Side-chain changes in a nanobody against a Sigma-70-like protein

The target was a Sigma-70-like protein from Luteibacter sp. OK325, possibly a single domain of it: MDEQNDSPDVVWAGLLVSLDQLPTDARVAFLLSEVFDMRVEDVAVLIRRDALRCRELVEQARTHIQSVRHEQKERGGTS

The starting nanobody, numbered sequentially rather than by an antibody scheme: QVQLQESGGGLEQAGDSLRLSCAASGLHSSINEFGWFRQAPGKEREFVAYIFTFLGITYYTNSVKGRFTISRDNAKNTVYLQMNSLKPEDTAVYYCARGRFGADPETEEGYAYWGQGTQVTVSS

Modelled complex:
Amino acid sequence: MDEQNDSPDVVWAGLLVSLDQLPTDARVAFLLSEVFDMRVEDVAVLIRRDALRCRELVEQARTHIQSVRHEQKERGGTS
Amino acid sequence: QVQLQESGGGLEQAGDSLRLSCAASGLHSSINEFGWFRQAPGKEREFVAYIFTFLGITYYTNSVKGRFTISRDNAKNTVYLQMNSLKPEDTAVYYCARGRFGADPETEEGYAYWGQGTQVTVSS
């Protein structure tokens, strides 16, 4: 760990909370595409959505996770 | 399939700077974790630096902190290691690696894909 960043454990715990807050389809689309490195087209087939909708679900998840991460840093900064 | 290729290694004198590049291909994910490791002659490969831009995390082993900077260009799928104030102790083969999601970034087991390495030699 270094002095300039939150500890990895804190950051990863926040990510897990963020994933729990997502709707199931957005969470699944995000995990398959971003964590398991599947092409969005293949994810779309698995979750029975067209590719556009699948990309929207992944972006919904990304935006949510990053907004929670931003809130986490704001609270840590203001104590 | 994921492939990583390091470049930018060479012979430098102590106090010089050098930038290593790691070109990543075959990635579909936009939230990749990356690390740099190095292996000096006769030693085990050791952790140098880690980046996960999606969550805003970077950190470094103590011996390079303040001298080395890891960064990433998402548009080019390229990870960089800017090495300033080089010392003879930095002589090693440097490896880029793509991390497993959520694994310990300081261990080799935390990385699924590795480049072939690029030699950095720092003369005293």

All structures and effects on binding described here were computed from predicted complexes, and none was measured.

1. G102->F, in the binder's CDR3, was predicted to strengthen binding. Glycine had only grazed target W12, whereas phenylalanine lay against target W12, L15, L16 and V35. The ring probably helped by covering this hydrophobic patch, although binder L55 and F101 each lost a contact. This mutant became the baseline.

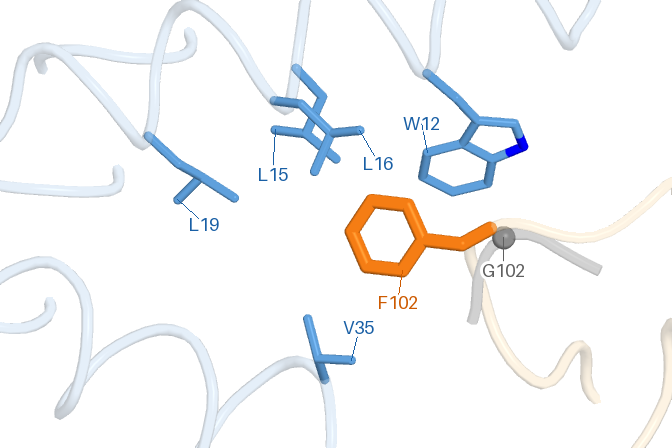
G102->F beside target W12, L15, L16, L19 and V35, with the old side chain gray, the new one orange and target residues blue. Only one of the repeated predictions is pictured each time, with dashes for its possible hydrogen bonds; a bond that most other predictions lack is treated as absent in the text.

2. The CDR1 change H28->D was strongly disfavored by the calculation. Histidine had rested against target D37 and R39, with a backbone hydrogen bond to D37. The mutant could not be placed reliably, so repulsion between the new aspartate and D37 was only a plausible explanation.

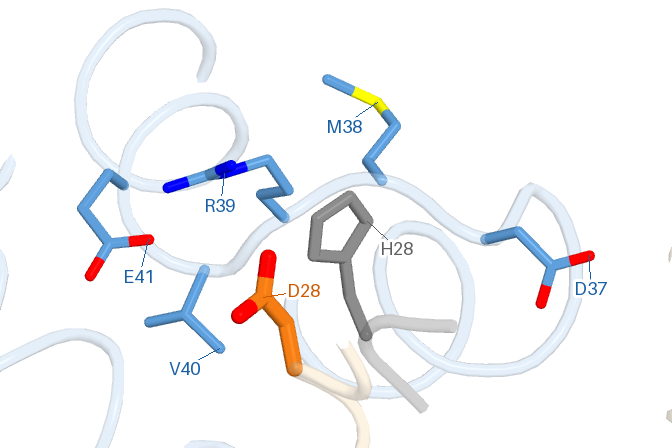
H28->D with target D37, M38, R39, V40 and E41.

3. F102->V was predicted to destabilize the complex greatly. Valine only brushed target P8 and W12, the binder shifted, and its H28 and S29 lost contacts. Hydrophobicity alone seemed insufficient without the reach of the phenylalanine ring.

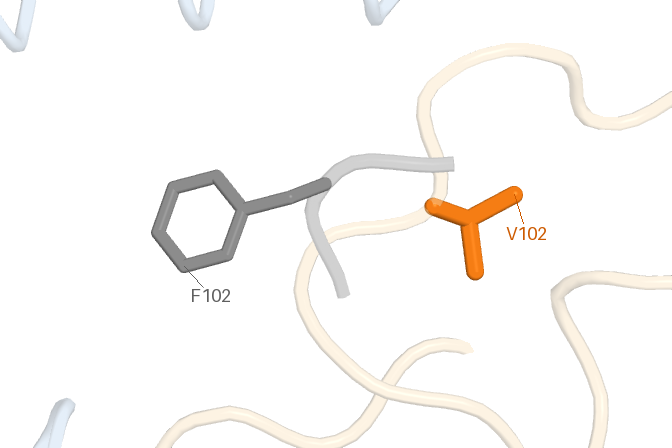
F102->V, with the old binder laid onto the new pose.

4. In CDR2, F52->W was predicted to diminish binding sharply. Phenylalanine had leaned on target W12, and with tryptophan no dependable binding geometry emerged. The larger ring may not have fitted there.

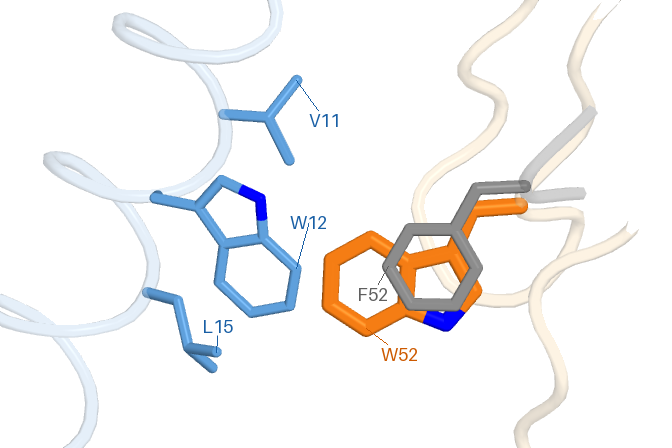
F52->W near target V11, W12 and L15.

5. The calculation heavily disfavored S30->Y in CDR1. Serine had hydrogen-bonded to target E34 and R62, and the mutant's position on the target was uncertain. Tyrosine kept a hydroxyl, but probably held it too far from the backbone to serve the same partners.

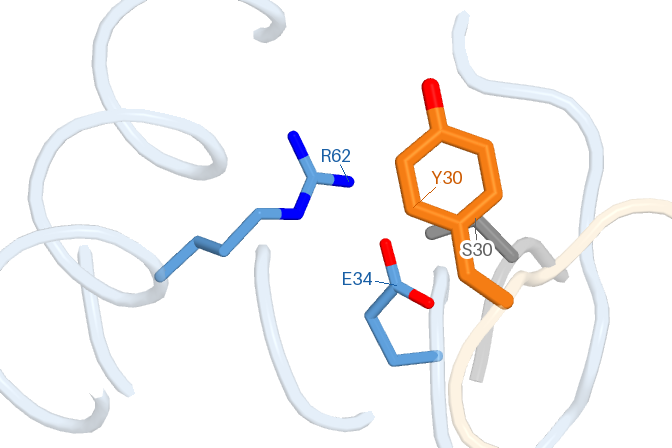
S30->Y with target E34 and R62.

6. I31->S, also in CDR1, was predicted to weaken binding substantially. Isoleucine had packed against target F30 and E34. Serine offered less nonpolar surface, which may have mattered in this baseline, but the modelled complex was too uncertain to show the cause.

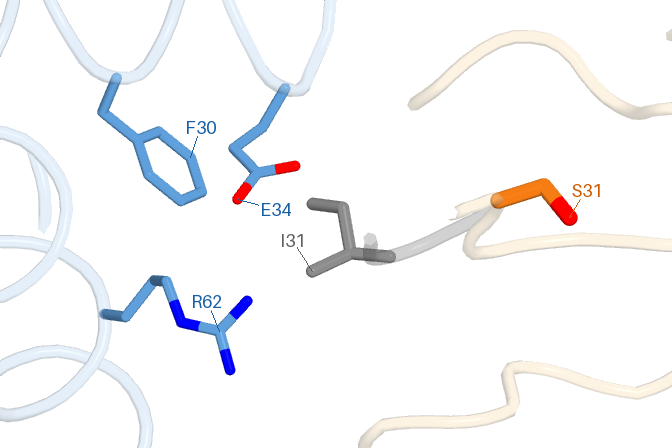
I31->S near target F30, E34 and R62, with the mutant laid onto the earlier design's pose.

7. A large destabilization of the complex was predicted for L55->G in CDR2. Leucine had contacted target V11 and R69, with a backbone hydrogen bond to R69. The mutant had no trustworthy placement, perhaps because glycine removed that packing and loosened the loop.

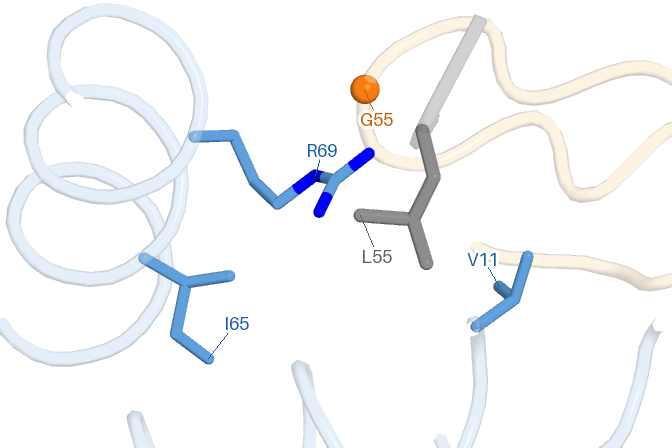
L55->G with target V11, I65 and R69.

8. L27->V in CDR1 was strongly disfavored by the calculation. Leucine had made only a glancing contact with target D37, and the mutant yielded no reliable complex. The contacts did not explain so large an effect.

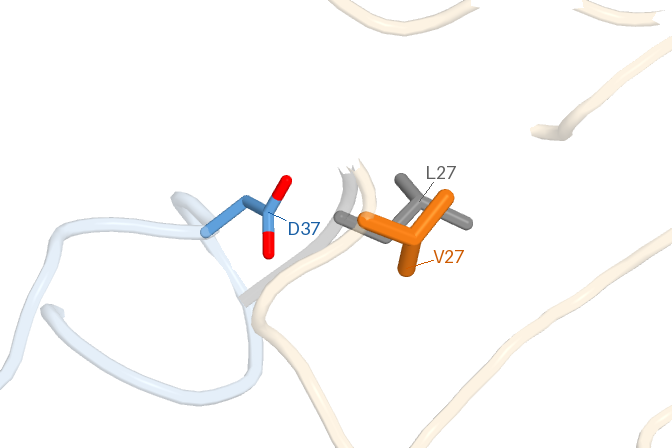
L27->V beside target D37.

9. L55->Q was predicted to weaken binding greatly. As with glycine, the binder's placement became uncertain. Glutamine was close to leucine in size, which suggested that the packing against target V11 and R69 also needed a nonpolar side chain.

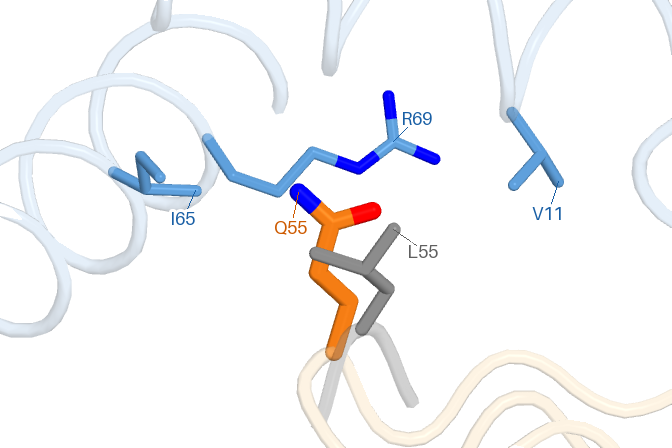
L55->Q with target V11, I65 and R69.

10. L55->W was predicted to diminish binding considerably. Tryptophan still touched target V11 and R69 and added G14, L15 and I65, but the backbone hydrogen bond to R69 disappeared. Binder F52 moved from target W12 to V11, while binder F54 lost its packing on target F30 and its backbone bond to Q66. The extra bulk apparently came at its neighbors' expense.

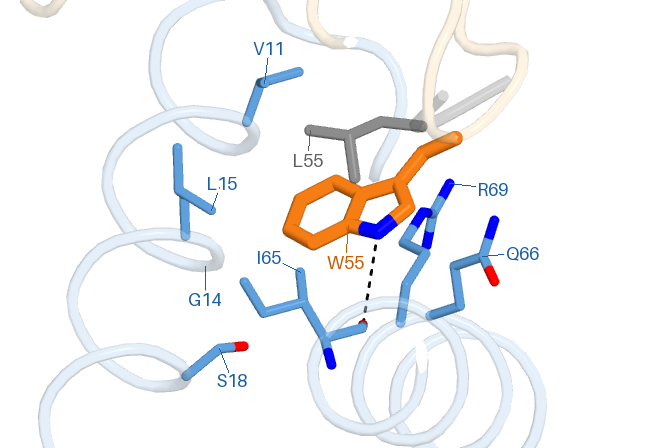
L55->W among target V11, G14, L15, S18, I65, Q66 and R69.

11. The calculation favored I57->V in CDR2. Both side chains packed against target V11, so valine kept the contact with one carbon fewer, and the contacts gave no clear reason for the gain. The change joined F102 in the baseline.

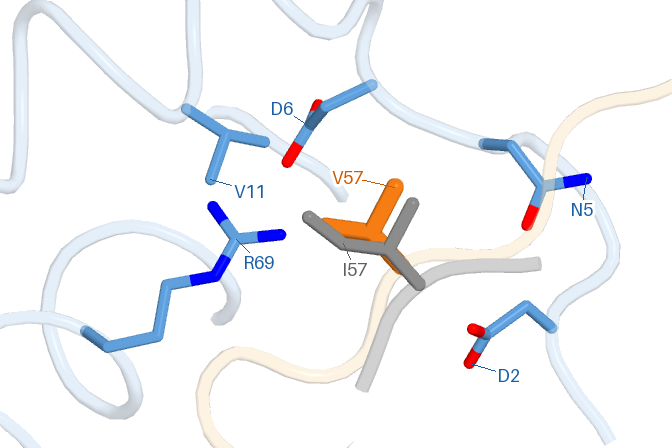
I57->V with target D2, N5, D6, V11 and R69.

12. F101->L in CDR3 was predicted to weaken binding. Leucine retained the contacts with target W12 and V35, but binder L55, Y59 and F102 lost theirs with target L15, P8 and V35, respectively. The ring may have helped seat the surrounding side chains, and the baseline kept it.

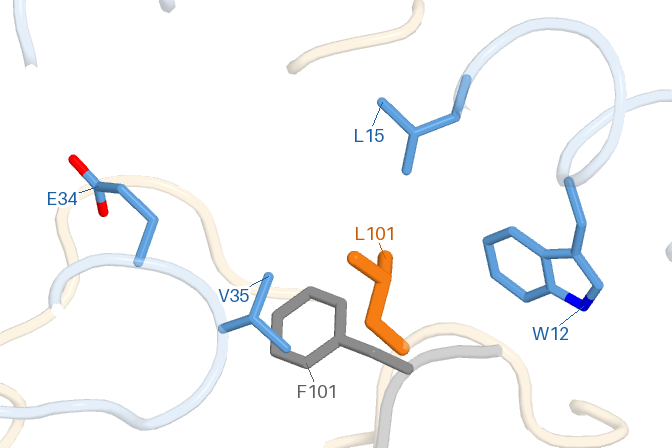
F101->L near target W12, L15, E34 and V35.

13. Together, I31->S in CDR1 and F54->L in CDR2 were predicted to boost binding greatly. Binder S31 gave up isoleucine's contact with target F30 but hydrogen-bonded to E34 and R62, a charged pair well suited to a hydroxyl. Binder L54 kept the packing against target F30, R62, I65 and Q66, though not the backbone bond to Q66. New hydrogen bonds joined the binder G56 backbone to target K73 and binder Y59 to the target D6 backbone. Binder S30 now bonded to R62 through its backbone instead of its side chain, and binder F102 lost touch with target V35. Since I31->S had fared poorly alone, before V57 was present, its effect seemed to depend on context. F54->L was never tested alone, so neither change could take the credit. Both entered the baseline.

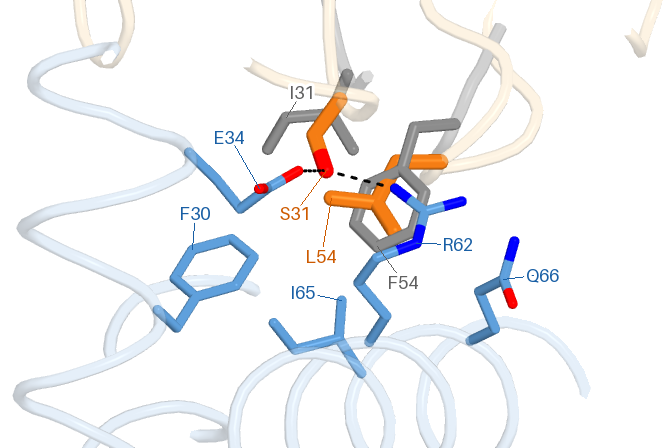
I31->S and F54->L with target F30, E34, R62, I65 and Q66.

14. F102->K was predicted to destabilize the complex severely. Lysine kept the contact with target W12 but lost L15 and L16, and binder S29 and S30 lost hydrogen bonds. A new salt bridge from binder R98 to target D37 did not compensate. A charged, flexible side chain was probably a poor match for the hydrophobic patch.

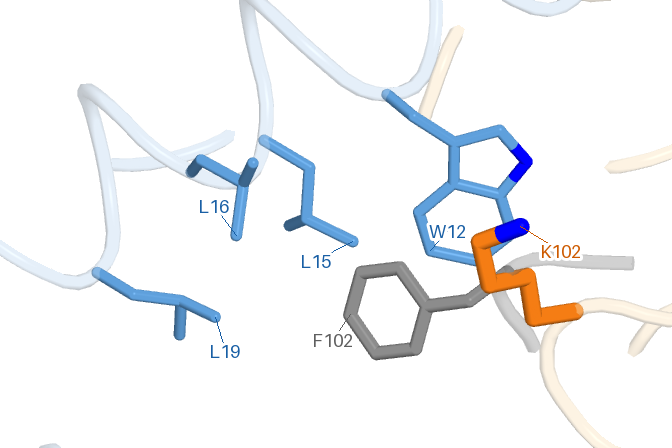
F102->K beside target W12, L15, L16 and L19.

15. The calculation strongly disfavored F102->P. Proline likewise reached target W12 but neither L15 nor L16, and binder E33 and L55 lost their packing on target W12 and V11, respectively. Its compact ring probably left the patch uncovered and may also have constrained CDR3.

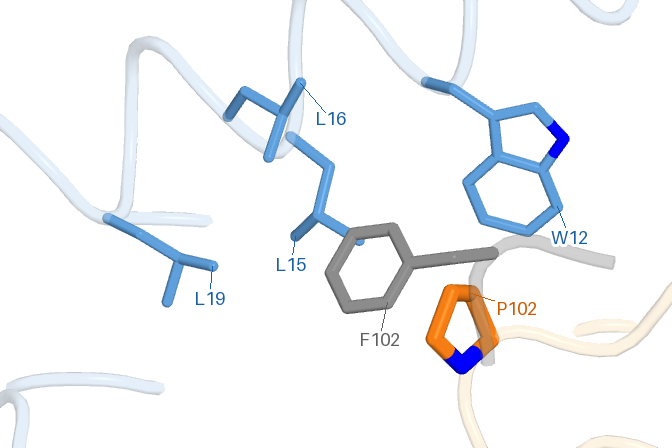
F102->P beside target W12, L15, L16 and L19.

16. S29->K in CDR1 was predicted to diminish binding steeply. Serine had hydrogen-bonded to the side chain and backbone of target E34 and, through its own backbone, to D37. Lysine made no consistent contact despite those acidic residues, and binder H28 lost its hold on target D37 and M38, although binder R98 gained a salt bridge to D37. Close fit seemed to matter more here than complementary charge.

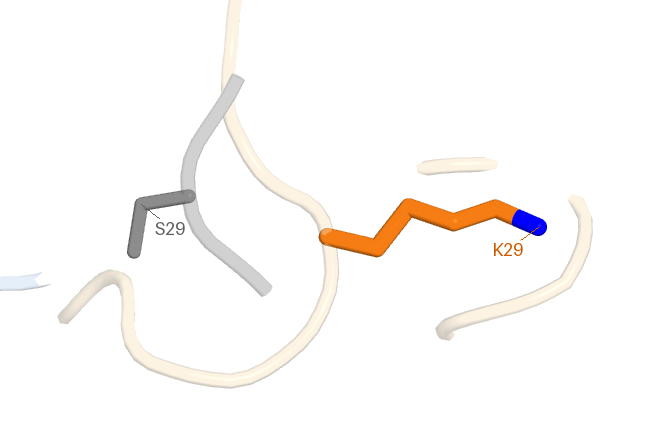
S29->K, with the old binder laid onto the new pose.

The best design was mutant 13, carrying I31->S, F54->L, I57->V and G102->F. Its interface was modelled with confidence, and it was predicted to bind far more strongly than the starting nanobody.

Its sequence: QVQLQESGGGLEQAGDSLRLSCAASGLHSSSNEFGWFRQAPGKEREFVAYIFTLLGVTYYTNSVKGRFTISRDNAKNTVYLQMNSLKPEDTAVYYCARGRFFADPETEEGYAYWGQGTQVTVSS

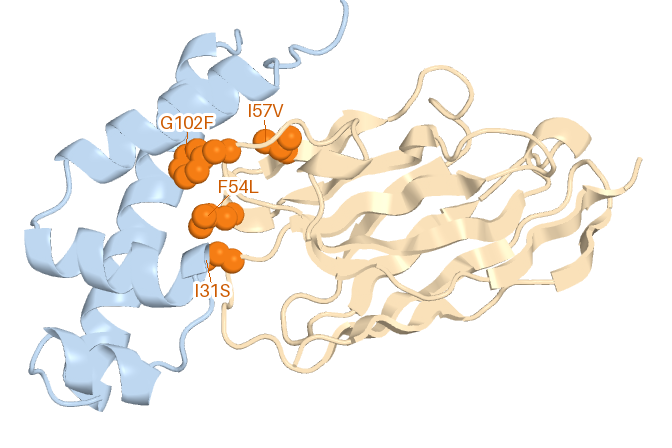
The final complex, with the target pale blue, the binder pale orange and the side chains that differ from the start as orange spheres.

Against this target, the predictions favored phenylalanines at binder positions 101 and 102, covering the hydrophobic helical surface around target W12, L15, L16 and V35. In CDR1, they favored H28 against the target D37 loop and small hydrogen-bonding serines at 29 and 30 by target E34 and R62. Serine at 31 was favored only in the design that also carried L54 and V57. CDR2 did best with moderately sized nonpolar side chains: F52 on target W12, L54 against target F30 and I65, and L55 and V57 on target V11.

The predictions argued against small or charged residues at binder position 102, leucine at 101, aspartate at 28, valine at 27 and long or bulky side chains at 29 and 30. They also disfavored tryptophan at 52, and glycine, glutamine or tryptophan at 55. Added bulk was favored where it covered the hydrophobic patch beside target W12, while the other positions tested for it did better with their original, smaller side chains.